# Side-chain swaps in a minibinder for a DUF4440 protein

Target, a DUF4440 domain-containing protein from Enterobacteriaceae: MNADVLALLTLETQRQQALVAGDSVRLAALLADDLVHIHSTGMVQGKAGFLEHVVKMGGFVAIERPTPDIRLLGDIALISGETRNVVRSLHDGAERVRHGFSTLVLRRSPQGWQIILSQMTPFAA

Starting binder, 87 residues: MKFEFYPGEDLTEEDLEAFRNAFPEAYEKAVEEMEEVLKKEGREKLTSFEVRQILYKKLMEYVAENGYGYAEFEDFIYGFEKRIRNR

Computed backbone of the complex, before any changes:
Amino acid sequence: MNADVLALLTLETQRQQALVAGDSVRLAALLADDLVHIHSTGMVQGKAGFLEHVVKMGGFVAIERPTPDIRLLGDIALISGETRNVVRSLHDGAERVRHGFSTLVLRRSPQGWQIILSQMTPFAA
Amino acid sequence: MKFEFYPGEDLTEEDLEAFRNAFPEAYEKAVEEMEEVLKKEGREKLTSFEVRQILYKKLMEYVAENGYGYAEFEDFIYGFEKRIRNR
């Protein structure tokens, strides 16, 4: 397996673990300072806003993702594929499944790969 | 002070009234931010995209302040978006 492909698959696993744990410190380490996050709703946030969102509103129970597609384009990489995000309501405890297509764009840096764009395209209801 | 925007098929004034009726507190805070953006940038009108972004941001804040989470925020937005699609 290509070393960059392994690093990118590891990063995606770490991203999922951080989201489920609500661990903004671990998550922040994977994100570029110039991150653009596009929510499934179409709302756009930068890094600080997205991290605050995860801490305050997370509720991730599980992220179930088949092995994603990885494309290497020099210093840019794409991680893309289906995801099933199970989220729990903070209000009533009910679980919801959010199914869609997750796209990450990453940039190589001295610290490793970092996410510069993340987007969830929900499947039509 | 009211704001002006470029309405279209993706967001009409009727859609804004529906949002206001469903989420009056979030709507009022969004209008305040929209007015501030117009003033700071010396502009007269917002795009429908900018209006959506501000509405959704303020709804997210409202949801968090009232003990709800991302799941509820998504439910509320998906309902609003479905209304727009089904007009």
């Amino acid at each position: 397996m290509n070393a960059d492909v392994l690093a990118l698959l590891t990063l995606e696993t770490q991203r999922q673990q951080a989201l489920v744990a609500g661990d903004s410190v671990r998550l922040a380490a994977l994100l570029a300072d110039d991150l653009v996050h596009i929510h499934s709703t179409g709302m756009v946030q930068g890094k600080a806003g997205f991290l605050e969102h995860v801490v305050k509103m997370g509720g991730f129970v599980a992220i179930e993702r088949p092995t994603p597609d990885i494309r290497l384009l020099g210093d840019i990489a794409l991680i893309s594929g289906e995801t099933r995000n199970v989220v729990r309501s903070l209000h009533d405890g009910a679980e919801r499944v959010r199914h869609g297509f997750s796209t990450l764009v990453l940039r190589r840096s001295p610290q490793g790969w970092q996410i510069i764009l993340s987007q969830m395209t929900p499947f039509a209801a | 002070m009211k704001f002006e925007f470029y309405p279209g098929e993706d967001l009409t004034e009727e859609d804004l009234e529906a949002f206001r009726n469903a989420f009056p507190e979030a709507y009022e805070k969004a209008v305040e931010e929209m007015e501030e953006v117009l003033k700071k940038e010396g502009r007269e009108k917002l795009t429908s995209f900018e209006v959506r972004q501000i509405l959704y941001k303020k709804l997210m804040e409202y949801v968090a302040e009232n003990g709800y989470g991302y799941a509820e925020f998504e439910d509320f937005i998906y309902g609003f978006e479905k209304r727009i699609r089904n007009r």

Binder helix 3 lies against the target's strand residues Gly42 to Gln45 and helical His53 and Met57. Binder helix 4 meets target His39 to Thr41 and a polar patch around Ser89, Arg96 and Arg98.

All structures and binding effects here are computed, not measured. Each mutant is compared with the parent sequence, meaning the best design so far.

## Phe73Leu

Binder Phe73, in helix 4, rests against target Thr41 and Met43. With leucine in place, the binder is predicted to bind worse. No reliable pose emerges; leucine may fill the space less well than the ring.

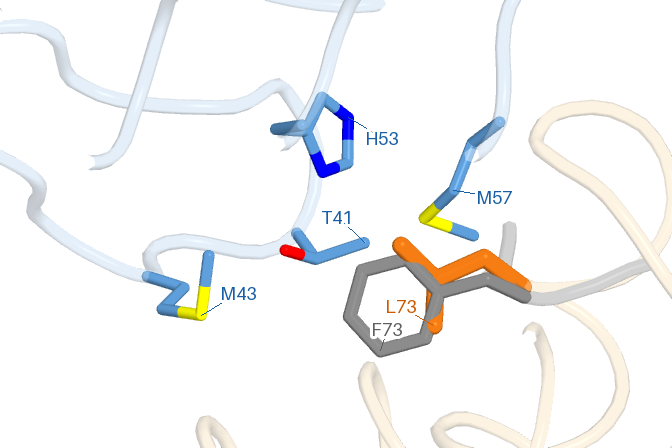
Phe73Leu, with the old side chain gray, the new one orange, and target Thr41, Met43, His53 and Met57 blue. Only one of the repeated predictions is pictured each time, with dashes for its possible hydrogen bonds; the description keeps to bonds found in a majority of the models.

## Gln53Asp/Lys57His

In helix 3, Gln53 hydrogen-bonds to the backbone of target Gly42 and Val44 and touches Met43 and Val44. Binder Lys57 only grazes target Met43. In the model, this mutant looks neither better nor worse than the parent sequence, which stays. Both new residues bond to the target's Val44 backbone, and histidine packs against Met43 and Val44, perhaps offsetting the lost glutamine contacts.

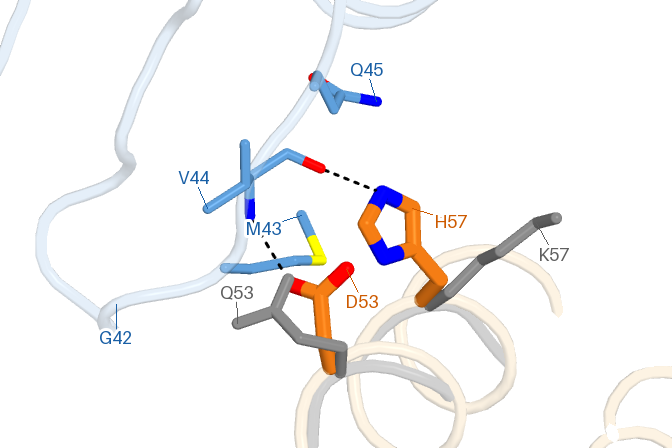
Gln53Asp/Lys57His beside target Gly42 to Gln45.

## Gln53Ile/Lys57Ile

Isoleucines replace the same pair along target Gly42 to Val44. The predicted interface is far worse, with no dependable pose. Isoleucine's side chain cannot hydrogen-bond, which may leave the target's backbone without a partner.

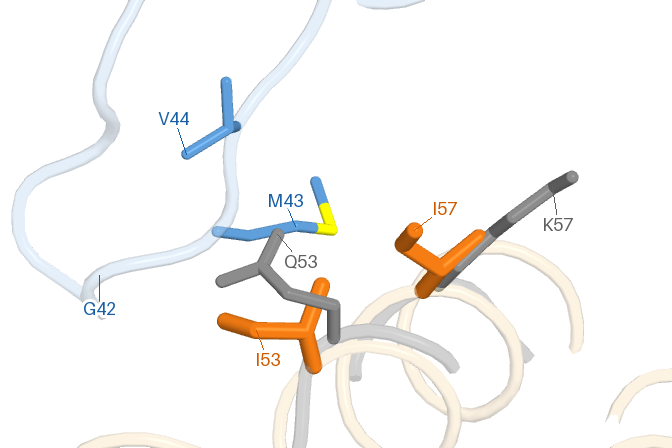
Gln53Ile/Lys57Ile laid onto the parent's pose, near target Gly42, Met43 and Val44.

## Gln53Trp/Lys57Phe/Ala71Gln

The strand-facing pair turns aromatic. Glutamine replaces helix 4's Ala71, which touches target Arg96 and bonds through its backbone to Arg98. Think of this as a large predicted downgrade to binding. The binder's placement is uncertain; tryptophan may be too bulky at 53, though no swap is isolated.

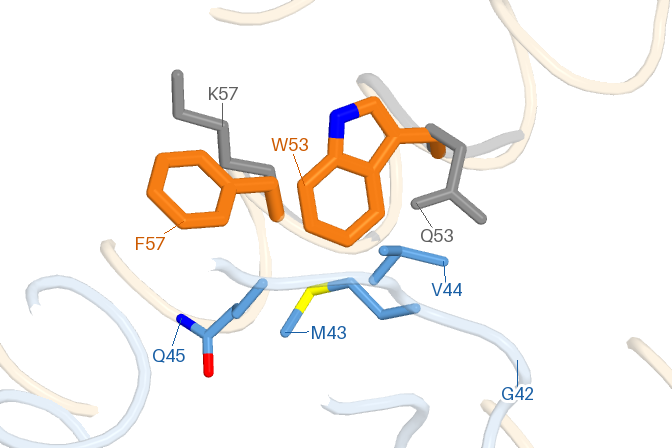
Gln53Trp/Lys57Phe laid onto the parent's pose, near target Gly42 to Gln45.

## Tyr56Phe/Glu72Ile

Tyr56 in helix 3 contacts target Met43, while Glu72 in helix 4 hydrogen-bonds to target Ser89, close to the like-charged Asp92. With these swaps, modelled engagement of the target is worse. No clear pose results. Both remove polar groups, and losing the Ser89 bond is one possible cause.

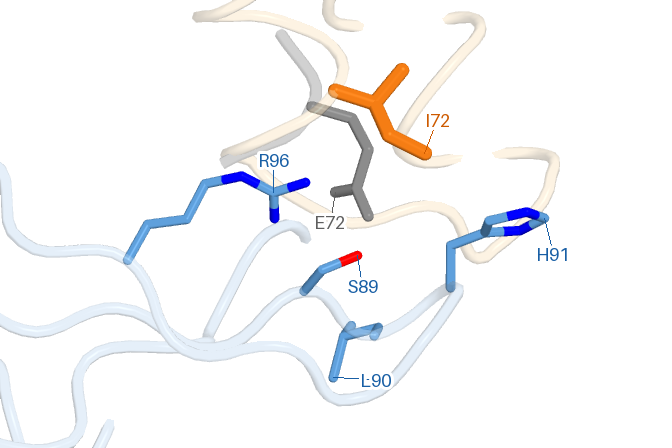
Glu72Ile with target Ser89, Leu90, His91 and Arg96.

## Lys57Phe

Lys57, which skims target Met43, now changes alone. The predicted interaction benefits, and Phe57 enters the parent sequence. The ring lies against target Met43 and Gln45, probably covering the strand better than a flexible, charged lysine. Binder Tyr70 gains a hydrogen bond to target Thr41, while binder Gln53 and Met60 lose some packing.

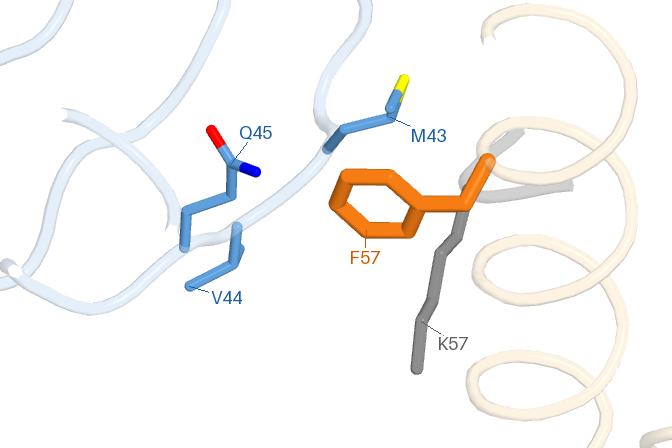
Lys57Phe beside target Met43, Val44 and Gln45.

## Tyr56Ala/Asp75Thr

Tyr56 leans on target Met43, and helix 4's Asp75 forms salt bridges with target Arg96 and Arg98. With both replaced, the binder is expected to bind far worse. The model settles on no pose. Lost aromatic packing, lost charge or both could be responsible.

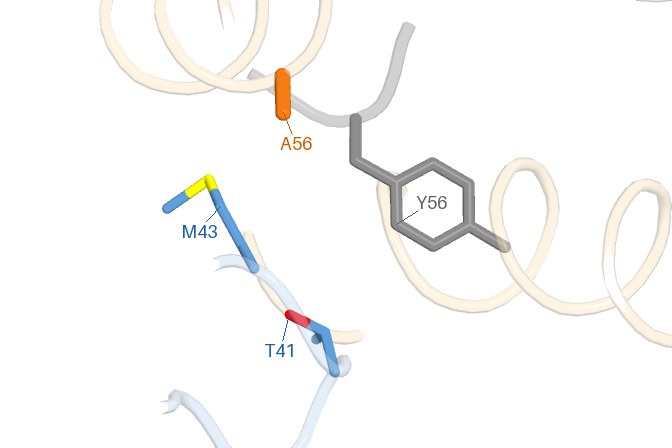
Tyr56Ala near target Thr41 and Met43.

## Gln53Asn/Glu72Asp/Asp75Glu

These swaps alter length while keeping chemistry. The old residues bond, respectively, to the target's Val44 backbone, Ser89, and Arg96 and Arg98. The mutant looks like a worse binder in the prediction, and is dropped. Its contacts do not explain why: those bonds persist, and Asp72 adds others to the backbone of target Leu90 and His91.

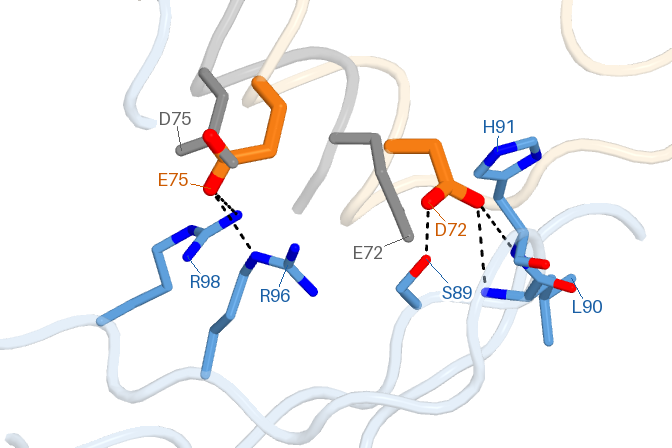
Glu72Asp/Asp75Glu with target Ser89 to His91, Arg96 and Arg98.

## Asn66Gln/Glu72Asp

Asn66, ending helix 3, brushes target His91. Binder Glu72 bonds to target Ser89, touches Arg96 and lies near Asp92. The computed interface is better, and both swaps carry forward. Asp72 keeps the bond to target Ser89, adding one to the Leu90 backbone and a salt bridge with Arg96. Binder Gln66 makes no lasting contact, so a better-placed acid is the likelier cause, though neither swap is tested alone.

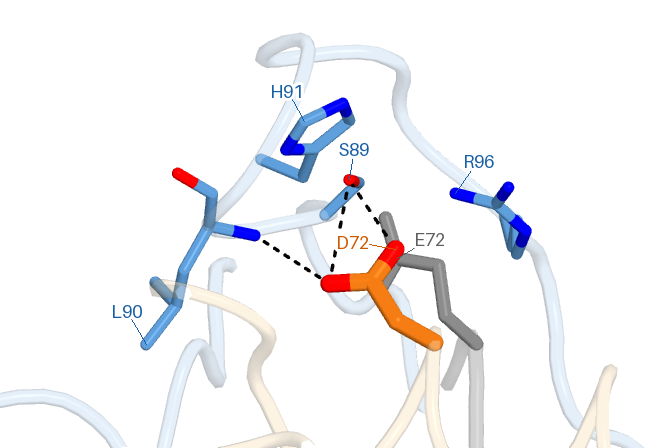
Glu72Asp beside target Ser89, Leu90, His91 and Arg96.

## Ala64Glu/Gly67Met

Ala64 in helix 3 sits against target Met57; Gly67, in the following loop, lightly touches target Leu90 and His91. Consider this a large downgrade to predicted binding. No trustworthy pose remains. A charge beside methionine may be costly, or the loop may need glycine's flexibility.

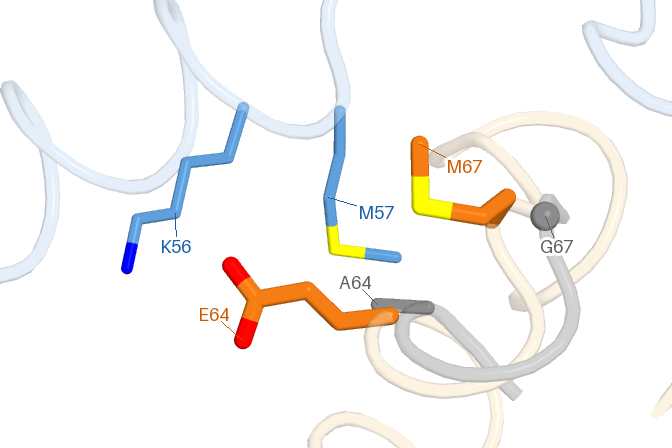
Ala64Glu/Gly67Met near target Lys56 and Met57.

## Asp75Ala

Asp75 pairs with target Arg96 and Arg98. With alanine there, the target is predicted to be engaged about as well as by the parent sequence, which is retained. Both salt bridges vanish, suggesting they contribute little overall, as is common for pairs exposed to water.

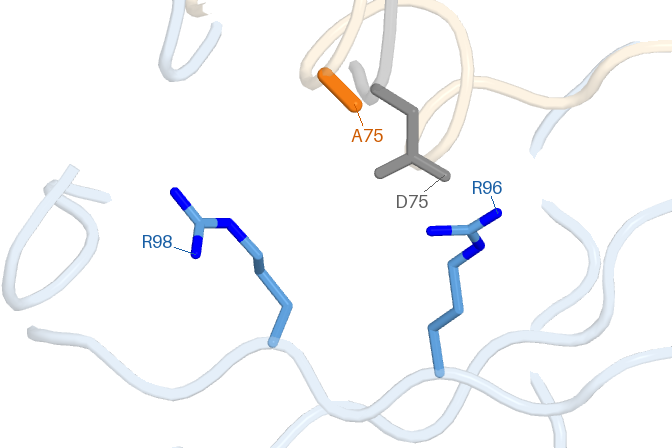
Asp75Ala with target Arg96 and Arg98.

## Phe57Tyr/Met60Phe/Tyr70Phe

Phe57 covers target Met43 to Gln45, and Met60, also in helix 3, touches target Met43 and Met57. Helix 4's Tyr70 contacts target His39, His53 and Met57 and bonds to Ser40 and Thr41. The modelled interaction is essentially unaffected, and the parent sequence stands. Phe70 additionally reaches target Phe50, Val54 and Gly58, and Phe60 reaches target His53, while Tyr57 keeps only target Met43. Broader packing may balance the hydrogen bonds lost at binder positions 70 and 53.

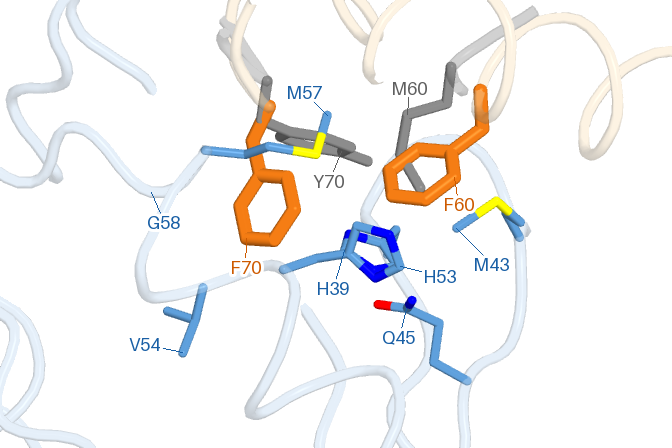
Met60Phe/Tyr70Phe among target His39, Met43, His53, Val54 and Met57.

## Tyr68Phe/Ala71Leu/Phe73Tyr

Loop residue Tyr68 touches target His91, Ala71 meets target Val87 and Arg98, and Phe73 rests on target Met43. With these swaps, the binder is predicted to bind far worse. Phe68 keeps its contact, Leu71 meets target Ser89, Arg96 and Arg98 but loses its backbone bond, and Tyr73 shifts to target Thr41. Binder Phe57 also loses target Val44 and Gln45, suggesting a wider disturbance that cannot be pinned on one swap.

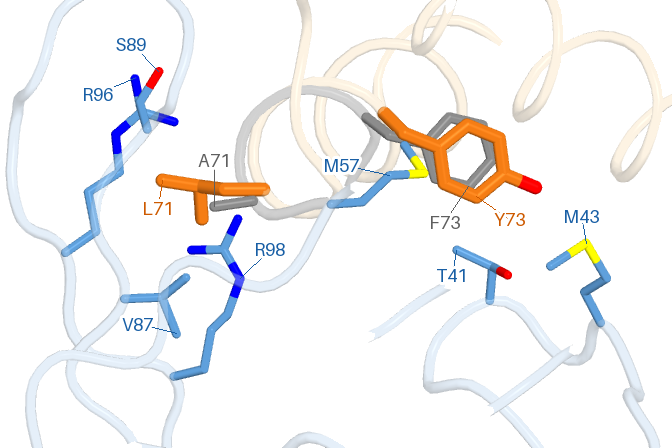
Ala71Leu/Phe73Tyr with target Thr41, Met43, Ser89, Arg96 and Arg98.

## Lys39Glu

Binder Lys39, in helix 2, has no persistent contact with the target. This mutant looks level with the parent sequence in predicted binding, and is not kept. Glutamate makes no steady contact either, so the position is probably too remote to matter.

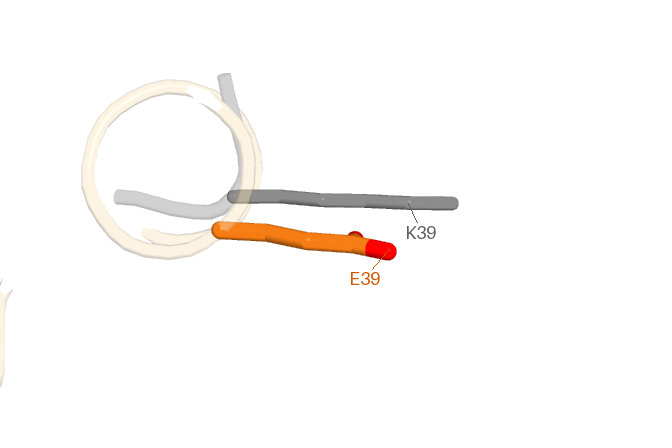
Lys39Glu, with no target residue close enough to draw.

## Ala71Lys/Asp72Asn

Ala71 meets target Val87 and Arg98, while Asp72 bonds to target Ser89, Leu90 and Arg96. The interface is expected to be far worse, and no pose is reliable. Adding a positive charge and removing a negative one beside two arginines is a plausible cause.

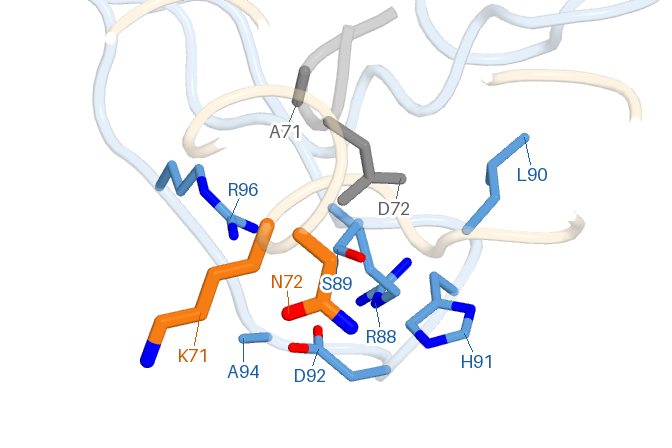
Ala71Lys/Asp72Asn laid onto the parent's pose, near target Arg88 to Asp92 and Arg96.

## Phe57Lys

Phe57, spread across target Met43, Val44 and Gln45, reverts to lysine. Think of the reversion as a downgrade to computed binding. Lysine scarcely reaches Met43, supporting the inference that the ring's packing matters.

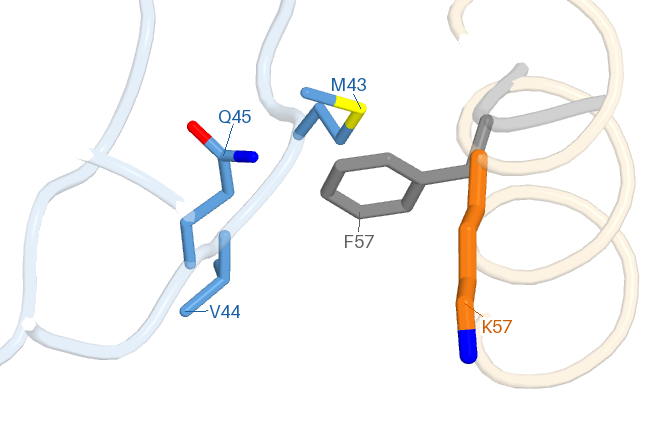
Phe57Lys beside target Met43, Val44 and Gln45.

## Tyr56Phe/Ala71Leu/Asp72Leu

Tyr56 contacts target Met43, Ala71 target Val87 and Arg98, and Asp72 target Ser89, Leu90 and Arg96. With these swaps in place, predicted engagement is far worse, without a convincing pose. Leucine cannot reproduce aspartate's polar bonds, although the other swaps may contribute too.

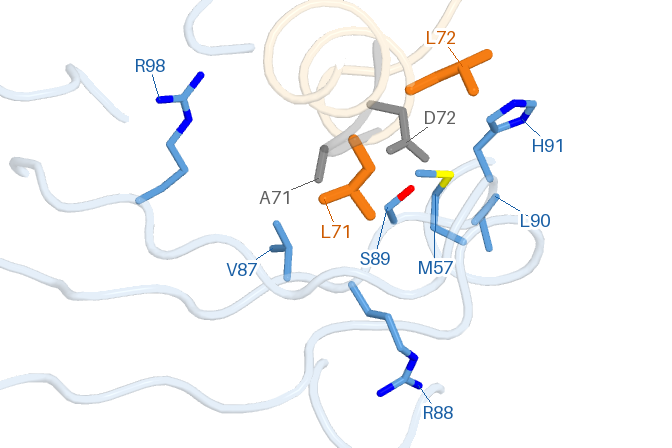
Ala71Leu/Asp72Leu near target Met57, Val87 to His91 and Arg98.

## Gln53Asn/Gly69Ser/Ala71Tyr

Gln53 bonds to the backbone of target Gly42 and Val44, loop residue Gly69 grazes target Met57 and Leu90, and Ala71 meets target Val87 and Arg98. The modelled interaction benefits, and all three swaps are kept. Asn53 retains the bond to target Val44, and Ser69 touches target Ser89. Tyr71 keeps its backbone bond, hydrogen-bonds to target Asn85 and lies against Asn85, Val87, Arg96 and Arg98. A flat ring with a polar tip plausibly suits this arginine-lined surface, but its share is not isolated.

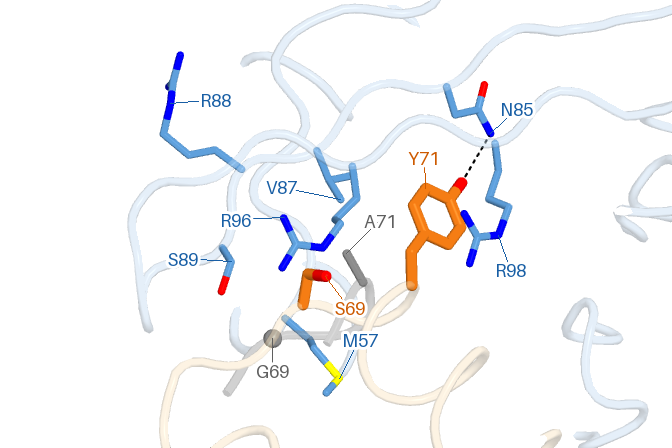
Gly69Ser/Ala71Tyr with target Asn85, Val87, Ser89, Arg96 and Arg98.

## Gln53Asn/Lys57Phe/Asn66Gln/Gly69Ser/Ala71Tyr/Glu72Asp

The best design overall carries these six swaps. It is predicted to bind far better than the start, with a confidently modelled interface.

Final binder: MKFEFYPGEDLTEEDLEAFRNAFPEAYEKAVEEMEEVLKKEGREKLTSFEVRNILYFKLMEYVAEQGYSYYDFEDFIYGFEKRIRNR

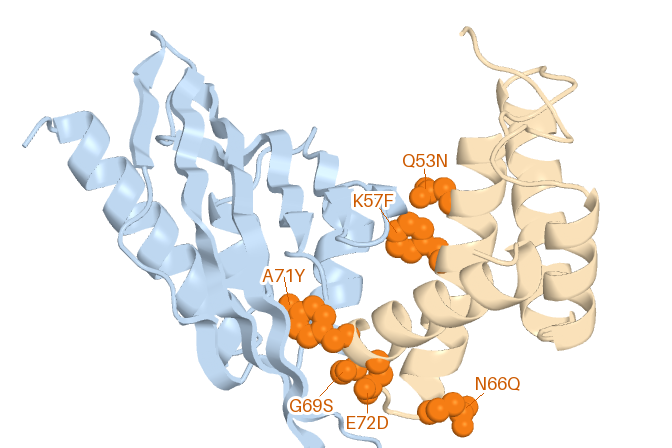
The final complex, with the target pale blue, the binder pale orange and side chains that differ from the start as orange spheres.

## What the target wants

Along helix 3, the predictions favor nonpolar cover for target Met43 and Met57. Binder Phe57 has the clearest support, with Tyr56, Met60 and Ala64 alongside it and Phe73, preferred over leucine, joining from helix 4. Position 53 appears to need a polar side chain that can bond to the target's Val44 backbone.

Along helix 4, they favor an aromatic ring at 70 against target His39, His53 and Met57. Tyrosine at 71 and aspartate at 72 appear to suit the target's arginine patch, though each arrives with other swaps. Binder Glu74 bonds to target Ser40 and Arg98 but is never varied, while the binder's Asp75 salt bridges seem dispensable.

The predictions disfavor hydrophobic residues at 53 or 72, loss of the acid at 72, leucine, lysine or glutamine at 71, replacement of Tyr56, and Ala64Glu/Gly67Met. These cautions all come from combined swaps, so they are less certain for any single position.